The target is the cold shock-like protein CspD from an unclassified Porticoccaceae bacterium.

Target sequence: MADTGRVKWFSNDRGFGFIEPDNGERELFAHHQNIIMEGYKTLKCFQRVTYDVEQGENGRHAVNIIPHETPKPPKRSDTSTEKTSEPDI

Starting nanobody, numbered sequentially along the chain: QVQLVESGGGLVQAGASLRLSCAASGSISDDIMGTMGWYRQAPGKQRELVAAINISDDDTNYADSVKGRFTISRDRAKNMVYLQMNSLKPEDTAVYYCNFDRAVGYTSVESWGQGTQVTVSS

The two are predicted to dock like this:
Amino acid sequence: MADTGRVKWFSNDRGFGFIEPDNGERELFAHHQNIIMEGYKTLKCFQRVTYDVEQGENGRHAVNIIPHETPKPPKRSDTSTEKTSEPDI
Amino acid sequence: QVQLVESGGGLVQAGASLRLSCAASGSISDDIMGTMGWYRQAPGKQRELVAAINISDDDTNYADSVKGRFTISRDRAKNMVYLQMNSLKPEDTAVYYCNFDRAVGYTSVESWGQGTQVTVSS
Repeated sequence: MADTGRVKWFSNDRGFGFIEPDNGERELFAHHQNIIMEGYKTLKCFQRVTYDVEQGENGRHAVNIIPHETPKPPKRSDTSTEKTSEPDI
Repeated sequence: QVQLVESGGGLVQAGASLRLSCAASGSISDDIMGTMGWYRQAPGKQRELVAAINISDDDTNYADSVKGRFTISRDRAKNMVYLQMNSLKPEDTAVYYCNFDRAVGYTSVESWGQGTQVTVSS
């Protein structure tokens, strides 16, 4: 009984953002630790997601967040460390 | 409380360019986590995100339909957000809204402008 929604925004620098539920309920806090995906965990604005709602001490937040559409993976997971051509240092 | 005022809309021919501006009243400190962006709503359609810029690191994101044609930017000193729209198509015709969505604790607070009309004729 998972819910669906769209990412309002997500800050990769801070590791959190908000999801707007499709059913019109209040937005949900989303922390990167709750994203289920391979590789580093991030969300994009506009991205559709499936998630569960957890009632926490500070209100409702999204858990088990699964992005619906992932970019085409470049290679198998065991090749993800190969030829990192990102000189982003 | 932040108020947003859009400007720069108008009627143009397909292929033309327009630059939308959004002025934010009040201070937007670097401590605020959130996004500023542009949404649009065409007649009979739902409002959709066009472009967003993250306030803390200036990271940008765009709808697929505008990638490569539209560029969002901001001027922190003037509290301005801009949307440069190039290669406009009739499908871009809509009311464009400036949006500021920011974190307050574990919730977000949104501010919206009143909208500016963009009409692209064929």

All structures and changes in binding described here are computational predictions, and none has been checked by experiment.

Problem: What happens when the starting nanobody receives G34N in CDR1 and D59M in CDR2?

Solution: The pair is predicted to be damaging. Neither the starting design nor the mutant has a reliably modelled binding position, so contacts cannot explain the result or apportion it between the substitutions. The starting sequence remains the working design.

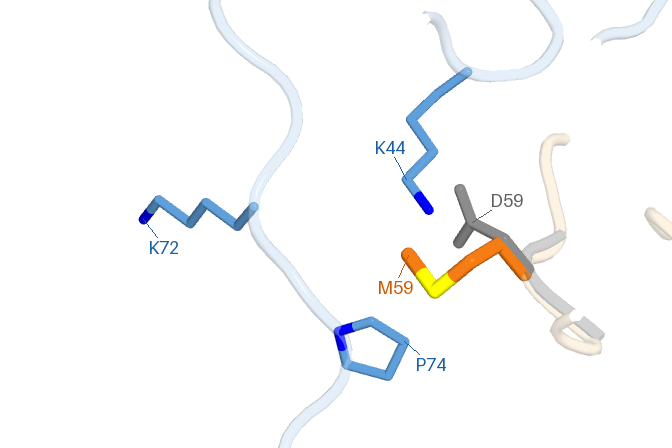
D59M near target K44, K72 and P74, with the old binder overlaid on the new pose and the old side chain gray, the new one orange and target residues blue. Dashes in these pictures mark polar contacts in a single prediction; the discussion ignores those that don't recur across predictions.

Problem: How does a mutant with T35M in CDR1 and D101S in CDR3 compare?

Solution: It is expected to enhance affinity greatly, and becomes the working design. A defined complex now emerges: binder M35 rests against target K8 and W9, while binder S101 touches K8 and hydrogen-bonds to target E27. Methionine offers a flexible nonpolar surface, and serine removes a negative charge that E27 might repel. This mutant alone cannot separate their contributions.

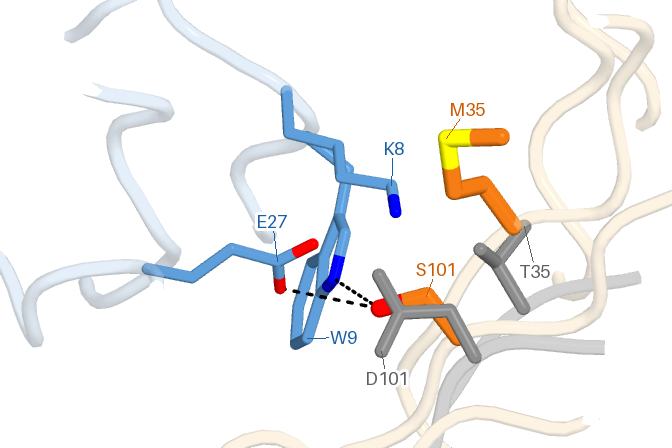
T35M and D101S with target K8, W9 and E27.

Problem: What is the effect of M33L in CDR1?

Solution: M33L is predicted to be advantageous and is carried forward. Both side chains lie against target W9, R14 and F16, so the contacts themselves do not explain the gain. Leucine, branched and less flexible, may fit this largely aromatic patch at a smaller cost in lost motion.

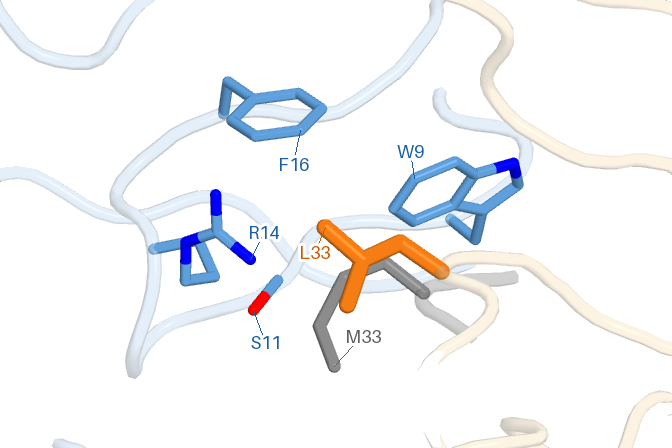
M33L with target W9, S11, R14 and F16.

Problem: How does Y106I, an aromatic-to-aliphatic change in CDR3, fare?

Solution: The substitution is predicted to be tolerated, with about the same result as the working design. Isoleucine keeps the tyrosine's contacts with target F29 and N58 and also reaches target G59, while the salt bridge from binder D59 to target K44 disappears. Nonpolar bulk seems sufficient here, even without a ring. Y106 stays.

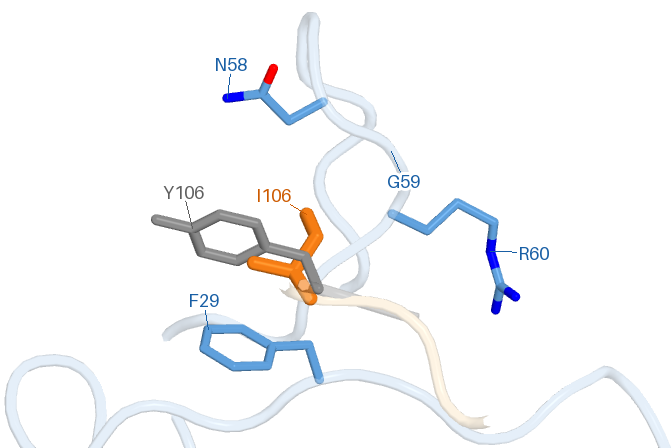
Y106I with target F29, N58, G59 and R60.

Problem: What follows from G34L in CDR1?

Solution: G34L is expected to reduce affinity sharply and is discarded. Binder G34 only grazes target W9, and with leucine the nanobody can no longer be placed reliably. A side chain here may crowd the interface or disturb a loop shape that depends on glycine's flexibility.

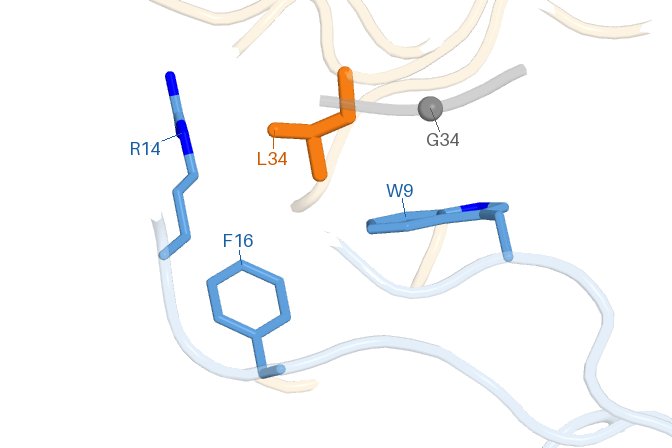
G34L with target W9, R14 and F16.

Problem: What does shortening an acidic side chain in CDR3, through E110D, do?

Solution: It is predicted to be tolerated, bringing no clear change, so E110 is kept. Either acid forms a salt bridge with target K8 while sitting close to the like charge of target E27. Aspartate gives up direct packing against E27, and binder Y39 and N99 lose their contacts with K8. The mix of attraction and repulsion at position 110 persists.

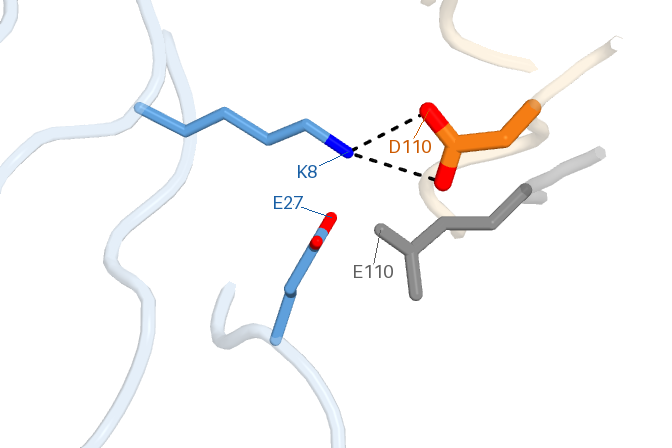
E110D with target K8 and E27.

Problem: What is the result of combining L33F in CDR1 with S108Y in CDR3?

Solution: Together they are predicted to be damaging, and neither is kept. Binder F33 still meets target R14 and F16 but loses W9. Binder Y108 retains the serine's contact with target F18 and E27, and trades a hydrogen bond to E27 for bonding and packing with target K8.

Elsewhere, binder S101 leaves K8 and hydrogen-bonds to W9, while hydrogen bonds from binder Y39 to target E20 and binder N99 to K8 vanish. Either substitution could be responsible.

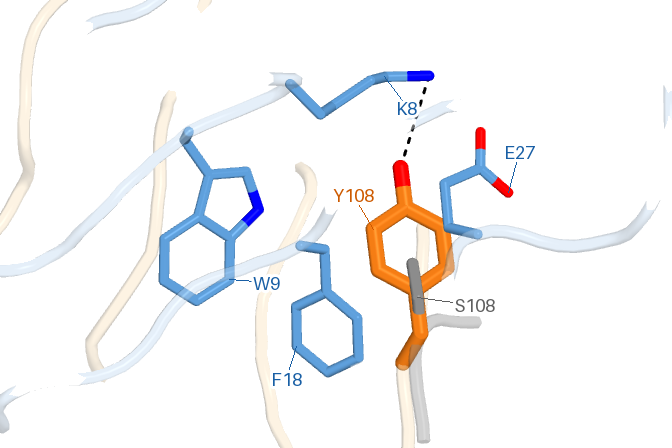
S108Y with target K8, W9, F18 and E27.

Problem: How do the adjacent CDR1 substitutions L33V and G34L perform together?

Solution: A large reduction in affinity is expected, so the working design stands. Binder V33 has no lasting contact with the target, and L34 now leans on target W9 and R14, former partners of L33. Binder Y39 also loses target K8, and binder N61 its hydrogen bond to target K44. Since G34L alone is already predicted to be very damaging, valine's share is unclear.

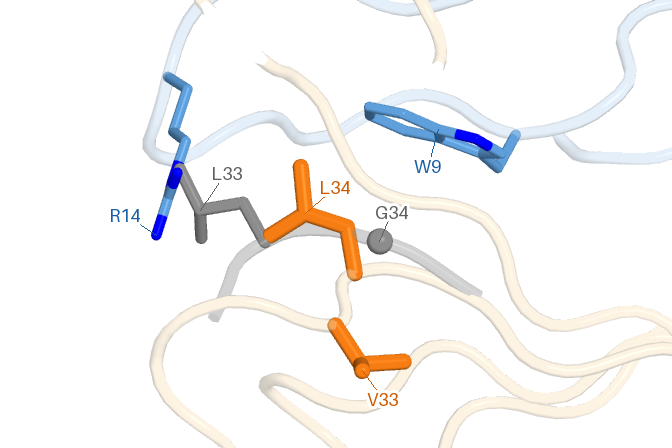
L33V and G34L with target W9 and R14, the old binder overlaid on the new pose.

Problem: What happens with N61V in CDR2?

Solution: This mutant is predicted to be severely damaging and is set aside. Binder N61 hydrogen-bonds to target K44 and nestles against K44, C45 and F46, whereas valine touches only C45. The nanobody shifts: binder M35 and Y39 leave target K8, M35 meets C45, and binder S101 bonds to target W9. The asparagine's shape and polar amide probably help to hold the overall orientation.

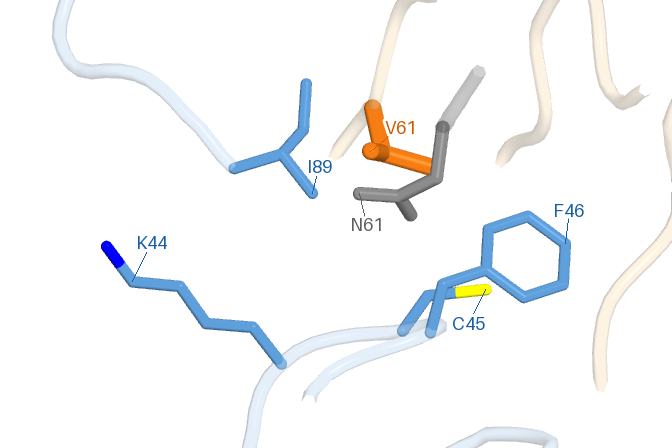
N61V with target K44, C45, F46 and I89.

Problem: What is the effect of E110N in CDR3?

Solution: E110N is expected to enhance affinity and joins the working design. The glutamate's salt bridge to target K8 gives way to hydrogen bonds with both K8 and target E27. The gain comes even though binder D59 and N61 lose their polar links to target K44.

Aspartate, similar in size to asparagine, brought no gain, which points to charge as the likely cause. A neutral amide can engage both oppositely charged target residues without repelling either.

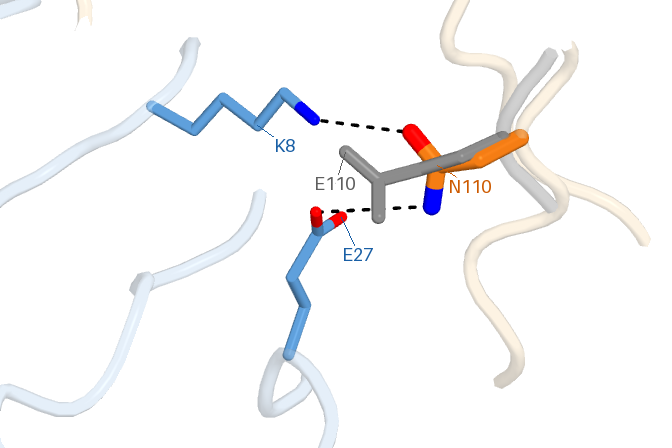
E110N with target K8 and E27.

Problem: How does S108F in CDR3 fare?

Solution: The substitution is predicted to be advantageous and is adopted. Serine touches target F18 and hydrogen-bonds to target E27. Phenylalanine forgoes that bond but spreads across target K8, W9, F18 and E27. The backbone of binder G34 gains a hydrogen bond to W9 and binder S101 gains one to K8, though binder A103 loses touch with W9.

Burying more aromatic surface plausibly outweighs the lost bond. Tyrosine was tried here only alongside L33F, so that result does not show that rings are unwelcome.

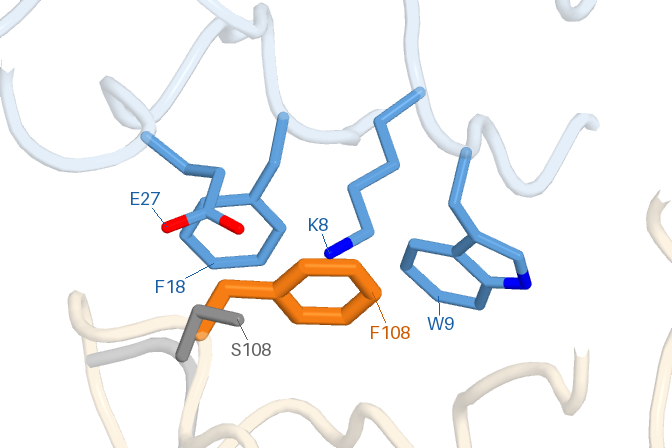
S108F with target K8, W9, F18 and E27, the old binder overlaid on the new pose.

Problem: With N110 in place, what do L33M in CDR1 and F108S in CDR3 do together?

Solution: They are expected to reduce affinity, so L33 and F108 remain. Binder M33 meets the same target W9, R14 and F16 as leucine. Binder S108 recovers its hydrogen bond to target E27 but cannot reach target K8 or W9, and the bond from the binder's G34 backbone to W9 is lost. This agrees with the earlier single substitutions, without showing which reversal costs more.

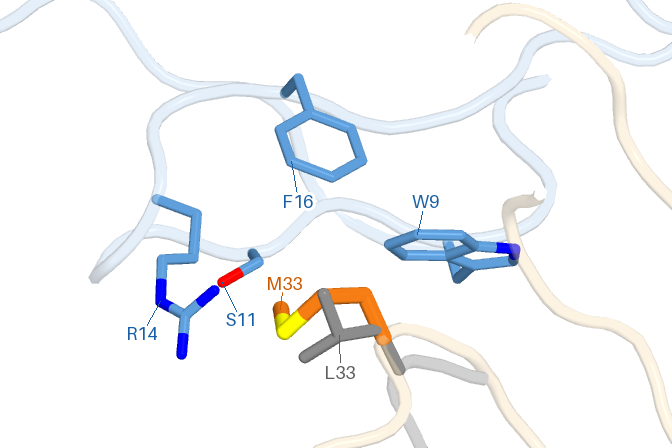
L33M with target W9, S11, R14 and F16.

Problem: What does G34V in CDR1 do to the working design?

Solution: G34V is predicted to be highly damaging and is dropped. Valine keeps the backbone hydrogen bond to target W9 and adds side-chain contact with it, but the nanobody moves. Binder L33 comes away from target W9, R14 and F16, while binder N54 picks up W9 and a hydrogen bond to the backbone of target F10. Making room for valine apparently costs more than the new contacts return.

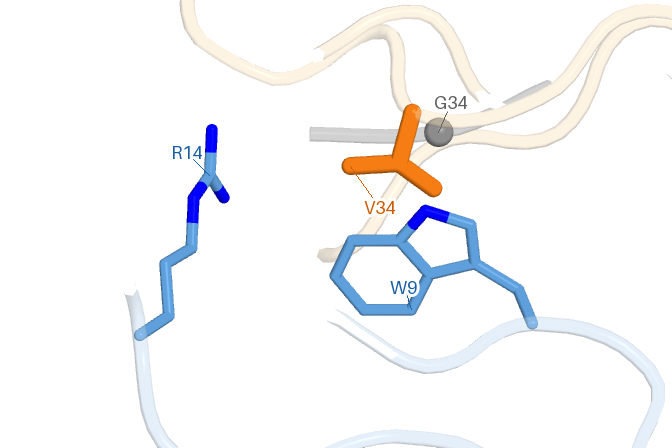
G34V with target W9 and R14.

Problem: How does D57T in CDR2 compare?

Solution: It is predicted to be tolerated, with essentially no change, and D57 is retained. Neither aspartate nor threonine makes a persistent contact with the target, which probably explains why removing the charge matters so little.

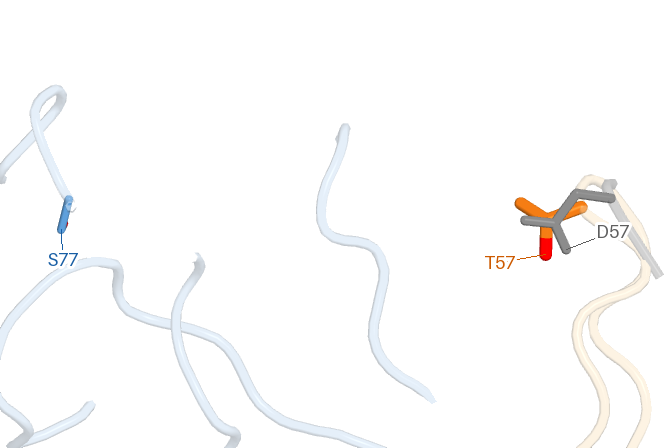
D57T with target S77.

Problem: What is the consequence of S101D in CDR3?

Solution: Affinity is expected to fall steeply, so S101 stays. Serine hydrogen-bonds to target K8, and with aspartate the prediction no longer settles on a dependable complex. An acid might seem a natural partner for lysine, but target E27 is also nearby, and burying a charge is costly. This single reversal suggests that D101S contributed to the early gain, while leaving the role of T35M open.

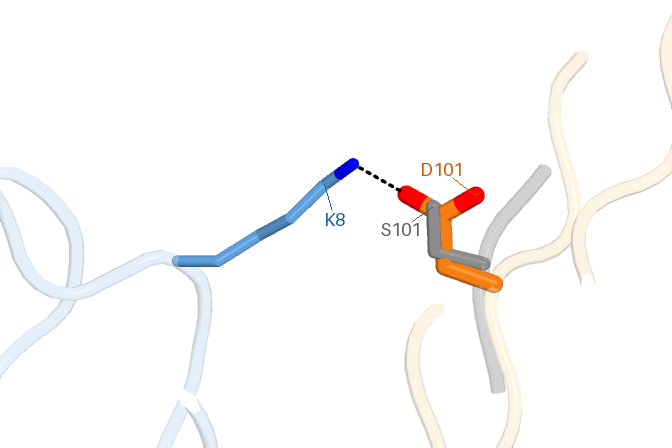
S101D with target K8.

Problem: What happens with D57S in CDR2?

Solution: The mutant is predicted to be tolerated, faring much like the working design, which is unchanged. Serine, like aspartate and threonine, forms no stable contact with the target. This binder position appears indifferent among these small polar residues.

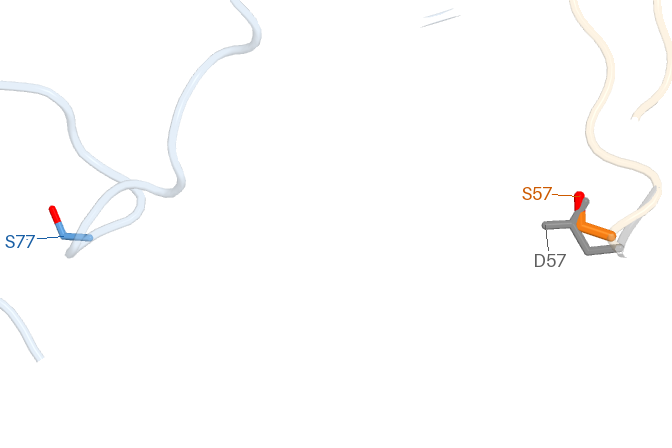
D57S with target S77.

Problem: What is the effect of G34F in CDR1?

Solution: G34F is predicted to be very damaging and is not kept. Glycine's backbone hydrogen-bonds to target W9, whereas the phenylalanine mutant has no trustworthy binding position. Stacking on tryptophan might look attractive, but the results with leucine, valine and phenylalanine all suggest that this position cannot comfortably hold a bulky side chain.

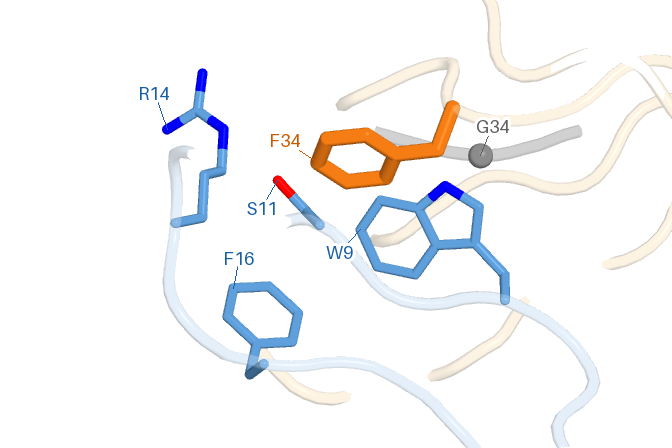
G34F with target W9, S11, R14 and F16.

The best design overall carries M33L, T35M, D101S, S108F and E110N. It is predicted to bind far better than the start, through a confidently modelled interface.

Final sequence: QVQLVESGGGLVQAGASLRLSCAASGSISDDILGMMGWYRQAPGKQRELVAAINISDDDTNYADSVKGRFTISRDRAKNMVYLQMNSLKPEDTAVYYCNFSRAVGYTFVNSWGQGTQVTVSS

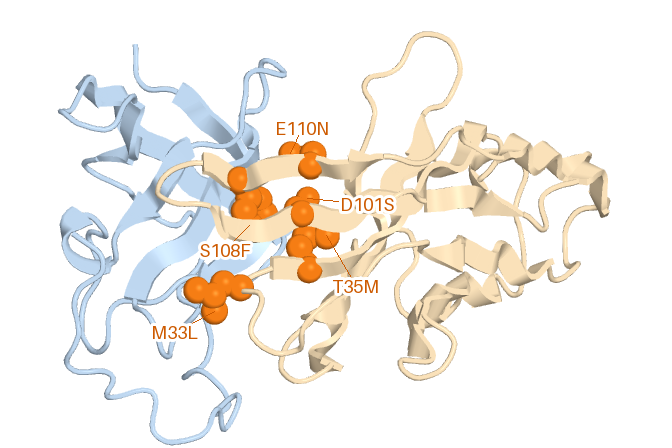
The final complex, with the target pale blue, the binder pale orange and side chains that differ from the start as orange spheres.

Against CspD, the predictions favor nonpolar cover for the aromatic residues on the target's strands. Binder L33 lies against target W9, R14 and F16, M35 against K8 and W9, and F108 across K8, W9, F18 and E27. Binder A103 meets target F16 and F18, and either tyrosine or isoleucine at position 106 serves target F29 and N58. Position 34 favors glycine, whose backbone bonds to W9.

Around the target's charged residues, the predictions favor neutral hydrogen-bonding groups: binder S101 for K8, N110 for K8 and E27, and framework Y39 for K8 and E20. Binder N61, bonded to target K44 in the final model, also touches target C45 and F46, and framework L49 and A63 further cover F46. Those framework residues and A103 were never varied, so their roles rest on modelled contacts alone.

The choices to avoid, by these predictions, are bulky side chains at binder position 34, valine at 61 and aspartate at 101. An acid at 110 is also less favored than asparagine, while small polar substitutions at 57 offer no predicted benefit.